The starting design is an antibody Fv, modelled against a pyrin domain-containing protein from Characoidei fish, with both its heavy chain (HC) and light chain (LC) touching the target.

Target sequence: MNIYSDYYTALEELNAEELKRFQWHLVQGVLDGKPPMAKVKVEGVSLDETVTQLMQFYDDKVAVNVTMTALRRMNQNQLARQLDQVLISGNGPPSSPSVTCNP

Starting design: VH: DVQLQESGPGLVKPSQSLSLTCTVTGYSVTSVYEINWIRQFPGNKLEWMGYIIQRGRTHYNPSLKSRISITRDTSKNQFFLQLNSVTTEDTATYYCAILRSSGDYWGQGTLVTVSA VL: DIVLTQSPTIMSVSPGEKVTLTCSASSSISPYGLYWYQQKPGSSPKVWIYSGSNLASGVPARFSGSGSGTSYSLTISSMEAEDAASYFCLQRQGGRYTFGGGTKLELK

This is the structural model for those sequences.
Amino acid sequence: MNIYSDYYTALEELNAEELKRFQWHLVQGVLDGKPPMAKVKVEGVSLDETVTQLMQFYDDKVAVNVTMTALRRMNQNQLARQLDQVLISGNGPPSSPSVTCNP
Amino acid sequence: DVQLQESGPGLVKPSQSLSLTCTVTGYSVTSVYEINWIRQFPGNKLEWMGYIIQRGRTHYNPSLKSRISITRDTSKNQFFLQLNSVTTEDTATYYCAILRSSGDYWGQGTLVTVSA
Amino acid sequence: DIVLTQSPTIMSVSPGEKVTLTCSASSSISPYGLYWYQQKPGSSPKVWIYSGSNLASGVPARFSGSGSGTSYSLTISSMEAEDAASYFCLQRQGGRYTFGGGTKLELK
């Protein structure tokens, strides 16, 4: 089960300009074979509303993949890795050393 | 095995500042988290004080906004709470915590008494 | 800001009885942002129900959470001795958290 607070915490690291770019990616579409989000739903809305709309529009697995892919396209690779560790690999911070493969 | 530990003086005089340190161990720098400060008063009531995110932005309880500062030392995984102009009503057990879905991490808490 | 009200402050319940703890918000909140915590004496609070209705790891199936808008509840289908504790609701919205005042659940 994906958790609103885990999305919010990861995406809260983005500044206002970066959040706009993230929302832009959601509208353009980031995964082949998955519909993009409607512009009216996400453009210019708050972080809270962005997370709510993301979680309502996609099922849990797709939402994670869309979010990670959008972040990677923005060169937010550390955030994408961190979100992956929290949502796909389990809840909460990992107790082991970092396992990042790239910056 | 993430661990959080609060440290600082257990006794503070009225009108002075309360300063606490949260030291986090076992935490990977690639993990996304926010460090919360939460206090529990005599009588069991909990109050969220604020948090700081990994990139340093802070969010504070409006009731404390004129008196609170949360900061971090990224090189040592340490996080700091400062509460200015304390009164006896600030006597509480102070926790630092990482609040996540099914698996929060909380420190053991440290009692701070405000007394002349 | 949002105020969470939990009533009553203390509730005494016999073993096997159904328990319903309530959390009322001063304005509408998202169920995704509503959490329940259990705290026993000498311990820090533990997340018990997250995002409104999901049981935290290790929480017995007799617990459930429900609600929307301004009204949320935690239910225990059959009270057991180990369930005696204080329960707090917490909401997260817009980078702000608010705890309810708590309900102490006692075994009669």

Numbering is sequential along each chain, and residues without an HC or LC label belong to the target. HC CDR-H2 sits against the acidic pair Glu12 and Glu13, CDR-H1 lies across Thr9, Ala10 and Gln82, and CDR-H3 reaches Ile3 and the tail around Pro93. The LC covers Tyr4, Ser5, Tyr8 and Met55. All structures and binding effects here are computed and would need confirming by experiment.

With lysine in place of HC Arg55, serine in place of HC Gly103 and phenylalanine in place of LC Tyr32, predicted affinity turns out far lower than at the start. No reliable pose emerges to explain it. HC Arg55, in CDR-H2, has much to lose, though: salt bridges to Glu13 and Glu18 and a hydrogen bond to Gln76.

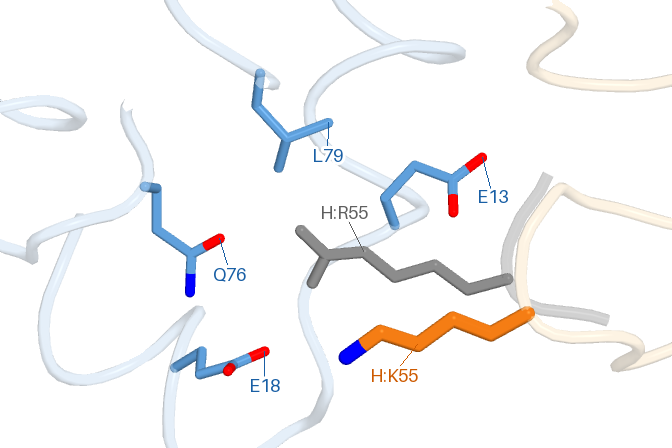
Lysine in place of HC Arg55, overlaid on the earlier pose near Glu13, Glu18 and Gln76, with old side chains gray, new ones orange and target residues blue. Dashes in these pictures mark polar contacts in a single prediction; the text counts only contacts that most of the models share.

The next mutant has isoleucine in place of HC Val32, threonine in place of HC Ile53 and lysine in place of LC Gln93. It is predicted to bind more strongly than the start. The larger HC Ile32 extends its packing to Leu83, while HC Thr53 offers Glu13 a hydrogen bond where there was only a hydrocarbon surface. Either could help, and LC Lys93 remains peripheral. HC Ser101 also gains backbone bonds to Ser5 and Asp6, though HC Arg55 loses its salt bridges. All three changes carry forward.

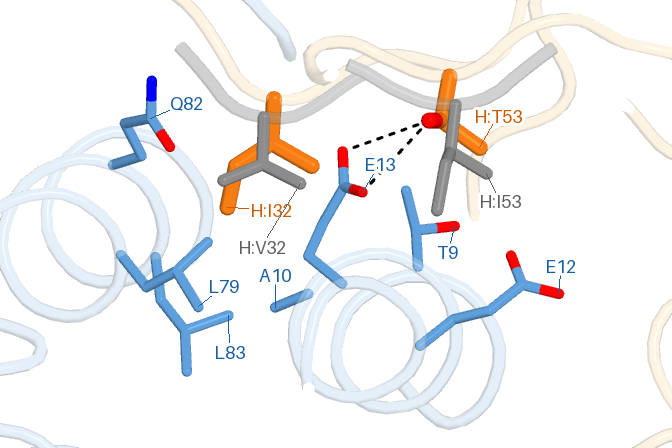
Isoleucine in place of HC Val32 and threonine in place of HC Ile53, near Thr9, Glu13 and Leu83.

Putting threonine in place of HC Ile32, leucine in place of HC Tyr33, lysine in place of LC Tyr32 and threonine in place of LC Gly95 should weaken binding relative to the best design so far. HC Thr32 and LC Lys32 give up most of their predecessors' packing, suggesting that both sites prefer bulky, largely nonpolar groups. LC Thr95 also loses the backbone bond to Tyr8.

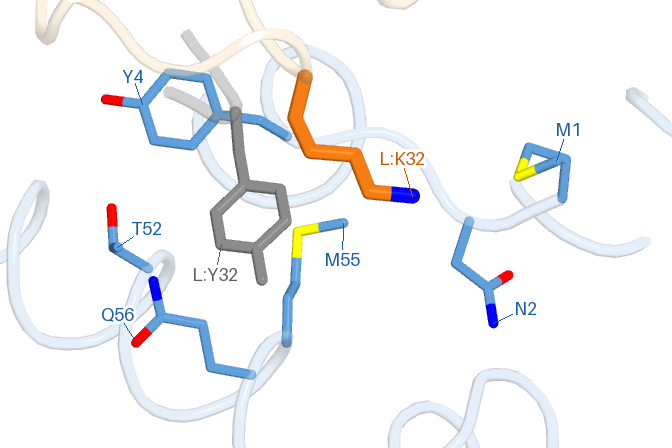
Lysine in place of LC Tyr32, near Tyr4, Thr52 and Met55.

Take lysine in place of HC Arg55, alanine in place of HC Arg57 and phenylalanine in place of LC Tyr32, and the predicted hold is much looser. The placement is too uncertain to read contacts from. Both arginines bond to Glu13 in the best design so far, and alanine cannot supply the salt bridge of HC Arg57.

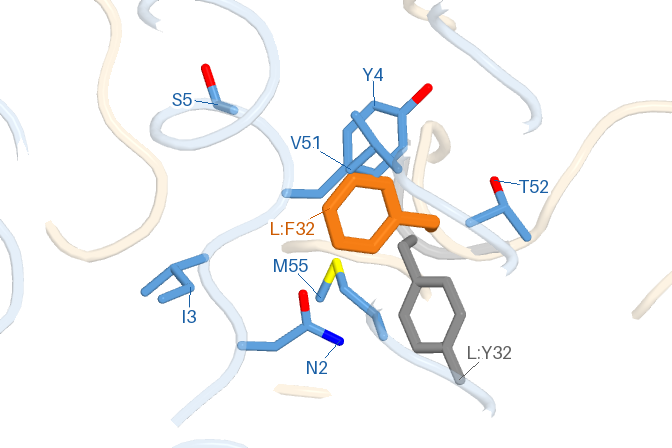
Phenylalanine in place of LC Tyr32, overlaid on the earlier pose near Tyr4 and Met55.

With tyrosine in place of HC Gly26, aspartate in place of HC Thr53 and methionine in place of HC Ser101, the target is expected to be engaged far less well. Again there is no dependable pose. Plausibly, aspartate is repelled by Glu13, and methionine lacks the hydroxyl available for bonding to the Ser5 and Asp6 backbone.

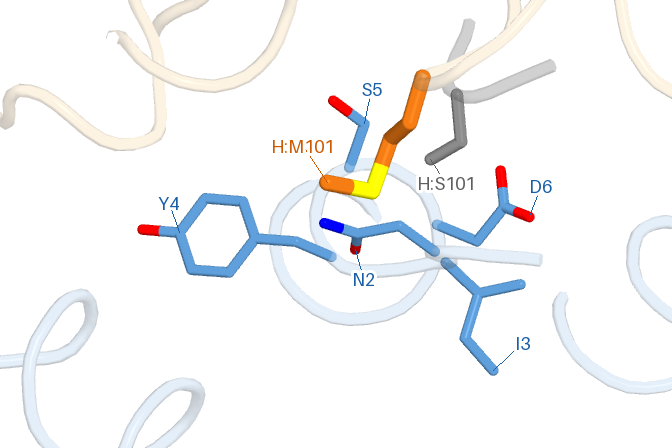
Methionine in place of HC Ser101, near Ile3, Ser5 and Asp6.

A mutant with isoleucine in place of HC Ser31, lysine in place of HC Arg55 and glycine in place of LC Ser30 is predicted to associate less readily. The pose shifts. HC Lys55 stays on Glu13 but misses Gln76 and Leu79, so charge alone seems a poor substitute for arginine's branched, hydrogen-bonding tip. LC Gly30 lets go of Tyr4 and Thr52.

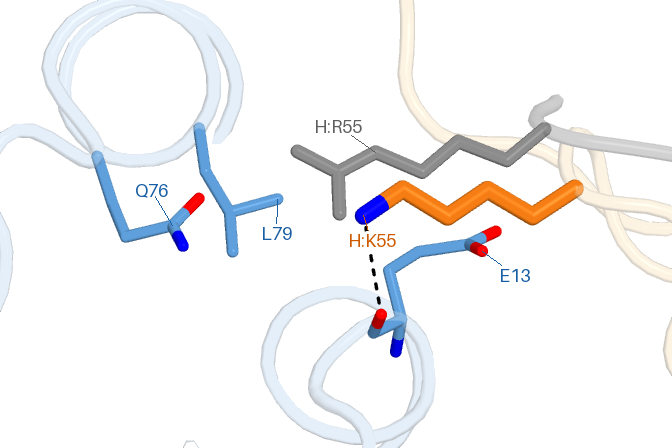
Lysine in place of HC Arg55, near Glu13, Gln76 and Leu79.

Computed affinity is lower with asparagine in place of HC Ser31, lysine in place of HC Arg55, phenylalanine in place of LC Tyr32 and proline in place of LC Gly95. HC Lys55 now only rests against Glu13, and LC Pro95 loses the bond to Tyr8. LC Phe32 keeps most of tyrosine's packing, making it a less likely cause.

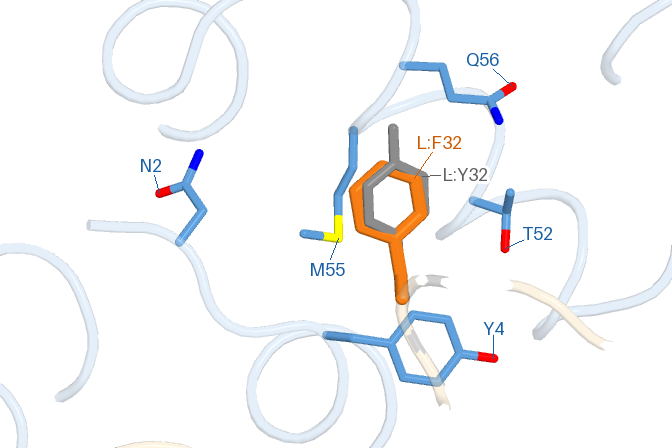
Phenylalanine in place of LC Tyr32, near Asn2, Tyr4 and Met55.

Next come alanine in place of HC Thr30, threonine in place of HC Glu34, alanine in place of HC Ser102 and phenylalanine in place of LC Tyr32. This mutant is predicted to bind more strongly than the best design so far. HC Thr34 gives up a hydrogen bond to Thr9 but removes a negative charge beside Glu12, which may be the benefit. HC Ala30 still bonds to Gln82 through its backbone, HC Ala102 makes no steady contact, and LC Phe32 keeps the ring against Tyr4 and Met55. Elsewhere, HC Arg100 gains a bond to Val86, and LC Arg92 and LC Tyr97 to Ser5. All four changes carry forward.

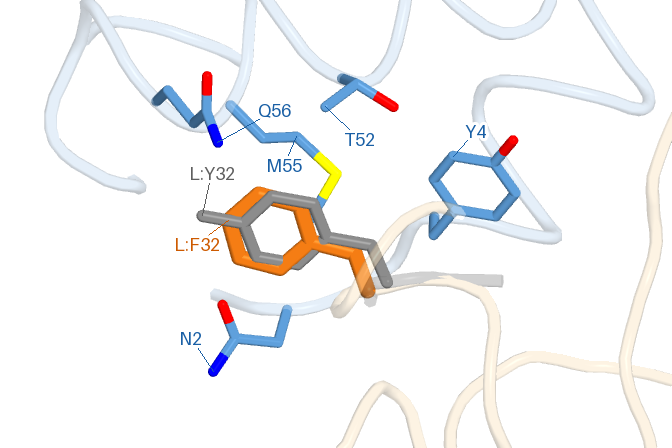
Phenylalanine in place of LC Tyr32, with Tyr4, Thr52, Met55 and Gln56.

Adding serine in place of HC Ala102, lysine in place of LC Ser30 and proline in place of LC Gly95 should make binding much weaker. The long lysine loses serine's fit against Tyr4 and its hydrogen bond to Thr52. Proline touches Tyr8 without bonding to it.

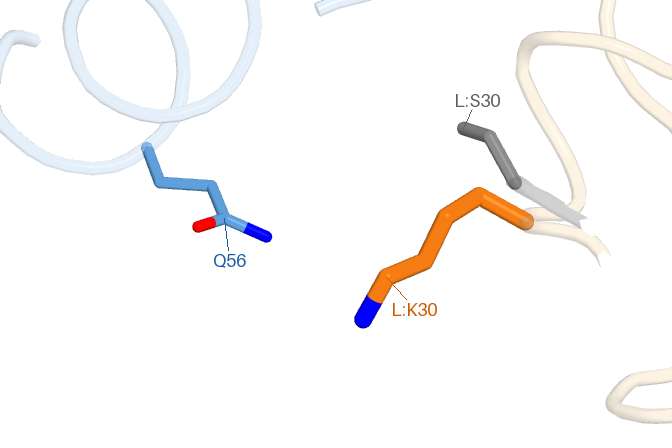
Lysine in place of LC Ser30, near Gln56, with the earlier binder overlaid on the new pose.

With asparagine in place of HC Ser31, serine in place of HC Gly103 and proline in place of LC Gly95, the modelled grip loosens sharply. HC Asn31 gains a bond to the Pro94 backbone, but the LC loses its bonds to Tyr8 and Thr52. Since threonine and proline both forfeit the Tyr8 bond, CDR-L3 may need glycine's compactness and flexibility here.

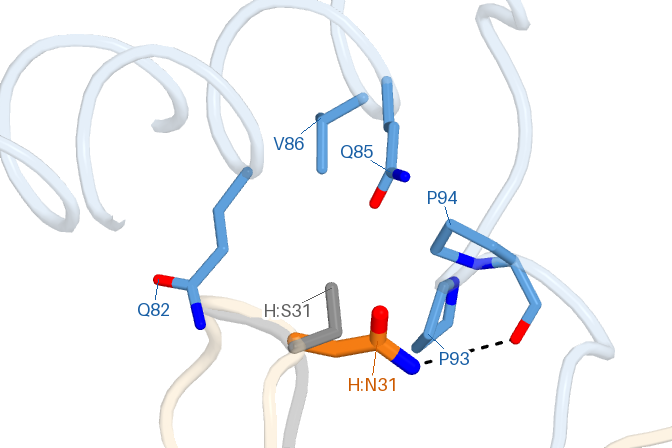
Asparagine in place of HC Ser31, near Gln82, Pro93 and Pro94.

Glycine in place of HC Arg55, isoleucine in place of HC Leu99 and phenylalanine in place of HC Tyr105 give much poorer predicted engagement. Glycine abandons the bonds to Glu13 and Gln76, and neighbouring HC Gln54 loses its Glu13 bond too. HC Phe105 has no hydroxyl for the Asn91 backbone.

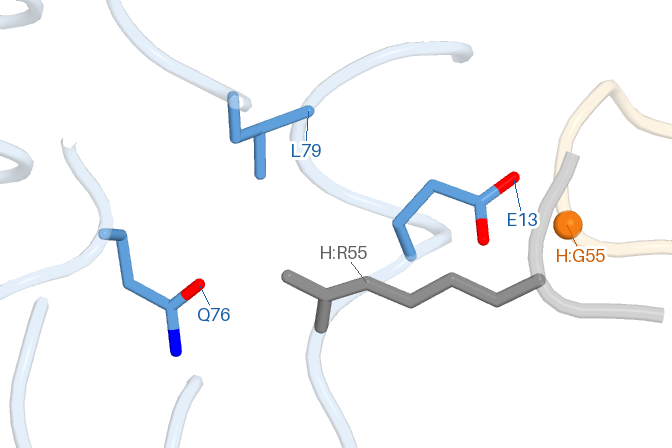
Glycine in place of HC Arg55, near Glu13 and Gln76.

The mutant with asparagine in place of HC Tyr51, valine in place of HC Arg55, leucine in place of LC Phe32 and asparagine in place of LC Gly94 is expected to associate less readily. It docks differently, with HC Asn51 off Glu12, HC Val55 at Ser46 and LC Leu32 over by Gln82. These contacts say little about fit in the previous pose.

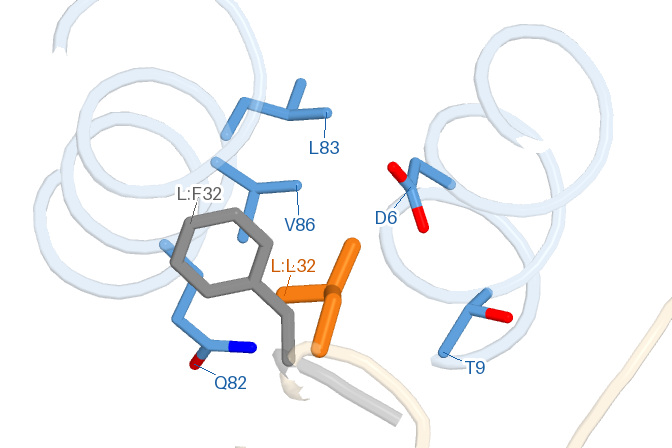
Leucine in place of LC Phe32, near Thr9, Gln82 and Val86, with the earlier binder overlaid on the new pose.

Predicted affinity falls steeply with glycine in place of LC Ser30, valine in place of LC Lys93 and leucine in place of LC Tyr97. Two hydroxyls disappear, along with the bonds from LC Ser30 to Thr52 and LC Tyr97 to Ser5. That seems likelier to matter than LC position 93, which only grazes the target either way.

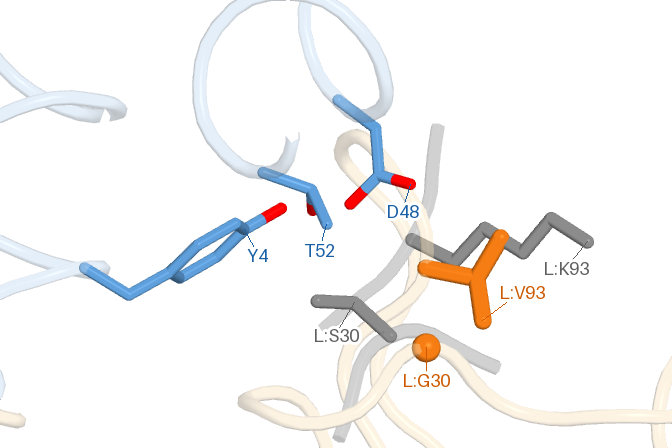
Glycine in place of LC Ser30 and valine in place of LC Lys93, near Tyr4, Asp48 and Thr52.

Another mutant has isoleucine in place of HC Thr53 and tyrosine in place of both LC Ser30 and LC Phe32. It is computed to bind more weakly than the best design so far. HC Ile53 cannot hydrogen-bond to Glu13, LC Tyr30 merely brushes Glu49, and LC Tyr32 bonds to Thr52 but leaves Met55 and Gln56. HC Arg55 regains its salt bridges, apparently without compensating.

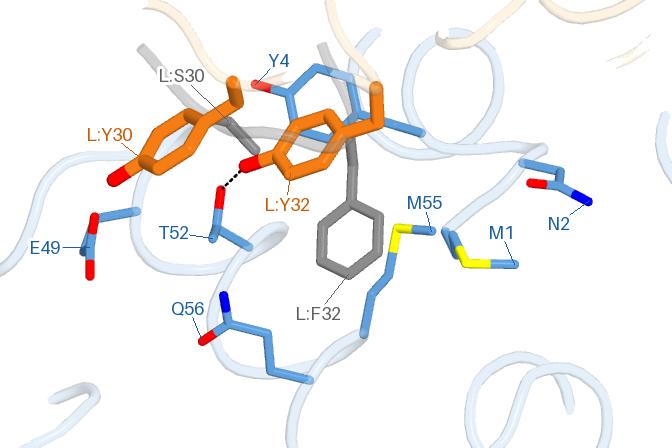
Tyrosine in place of LC Ser30 and LC Phe32, near Tyr4, Glu49 and Thr52.

Introducing leucine in place of LC Phe32, valine in place of LC Tyr50 and methionine in place of LC Arg92 should weaken binding. Leucine retains only Met55 from the ring's broad footprint. Methionine packs along Tyr4, Ser5 and Tyr8, but cannot replace arginine's hydrogen bonds to Ser5 and Thr9 or its salt bridge to Glu12.

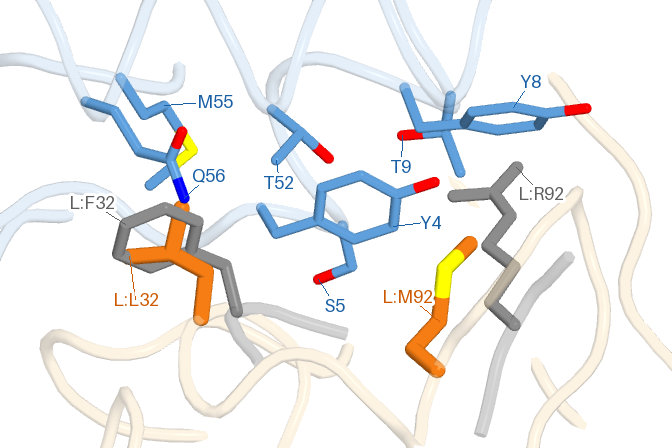
Methionine in place of LC Arg92 and leucine in place of LC Phe32, near Ser5, Tyr8 and Met55.

With isoleucine in place of HC Tyr51, tyrosine in place of HC Thr53 and valine in place of LC Ser30, the predicted hold is far looser. HC Tyr53 takes over the Glu12 bond lost at HC position 51, but the pose shifts and HC Ile32 leaves Thr9, Ala10 and Val86, perhaps because of the added bulk nearby. LC Val30 cannot make serine's bond to Thr52.

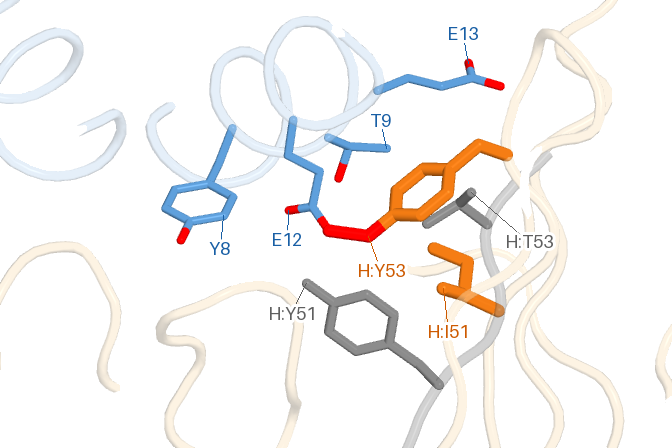
Tyrosine in place of HC Thr53 and isoleucine in place of HC Tyr51, near Glu12 and Glu13.

With asparagine in place of HC Arg55, tyrosine in place of HC Ser101, glutamate in place of LC Tyr35 and arginine in place of LC Ser57, modelled engagement is far worse. HC Asn55 bonds to Glu13 but misses Gln76. HC Tyr101 lies against Val86, leaving the backbone of Ile3, Ser5 and Asp6, where a small side chain appears to fit better. LC Glu35 loses its Ser5 bond, and LC Arg57 comes off Pro93.

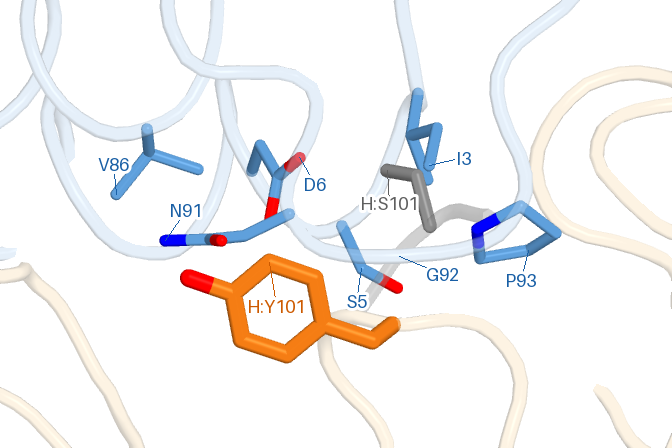
Tyrosine in place of HC Ser101, with Ile3, Ser5, Asp6 and Val86.

The best design overall carries HC Ala30, Ile32, Thr34, Thr53 and Ala102, with LC Phe32 and Lys93. It is predicted to bind far better than the start, although its modelled interface is only moderately certain.

Final design: VH: DVQLQESGPGLVKPSQSLSLTCTVTGYSVASIYTINWIRQFPGNKLEWMGYITQRGRTHYNPSLKSRISITRDTSKNQFFLQLNSVTTEDTATYYCAILRSAGDYWGQGTLVTVSA VL: DIVLTQSPTIMSVSPGEKVTLTCSASSSISPFGLYWYQQKPGSSPKVWIYSGSNLASGVPARFSGSGSGTSYSLTISSMEAEDAASYFCLQRKGGRYTFGGGTKLELK

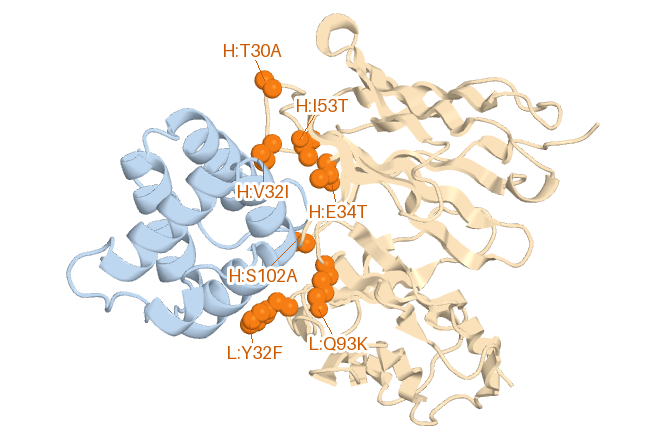
The whole final complex, with the target pale blue, the binder pale orange and side chains that differ from the start as orange spheres.

Every mutant combines changes, so preferences at single positions remain inferences. Around Glu12 and Glu13, the predictions favor hydrogen-bond donors and positive charge: HC Tyr51, Thr53, Arg55 and Arg57, plus LC Arg92, with neutral HC Thr34 nearby. They favor nonpolar HC Ile32 against Thr9, Ala10 and Val86, and an aromatic ring at LC position 32 over Tyr4 and Met55. Small hydroxyl-bearing residues suit HC position 101, by the N-terminal backbone, and LC position 30, by Thr52, while LC Tyr35 and Tyr97 anchor Ser5. The predictions argue against adding acids near the glutamate pair, enlarging or stripping those two serines, and replacing LC Gly95 or HC Arg55, even when lysine preserves the arginine's charge.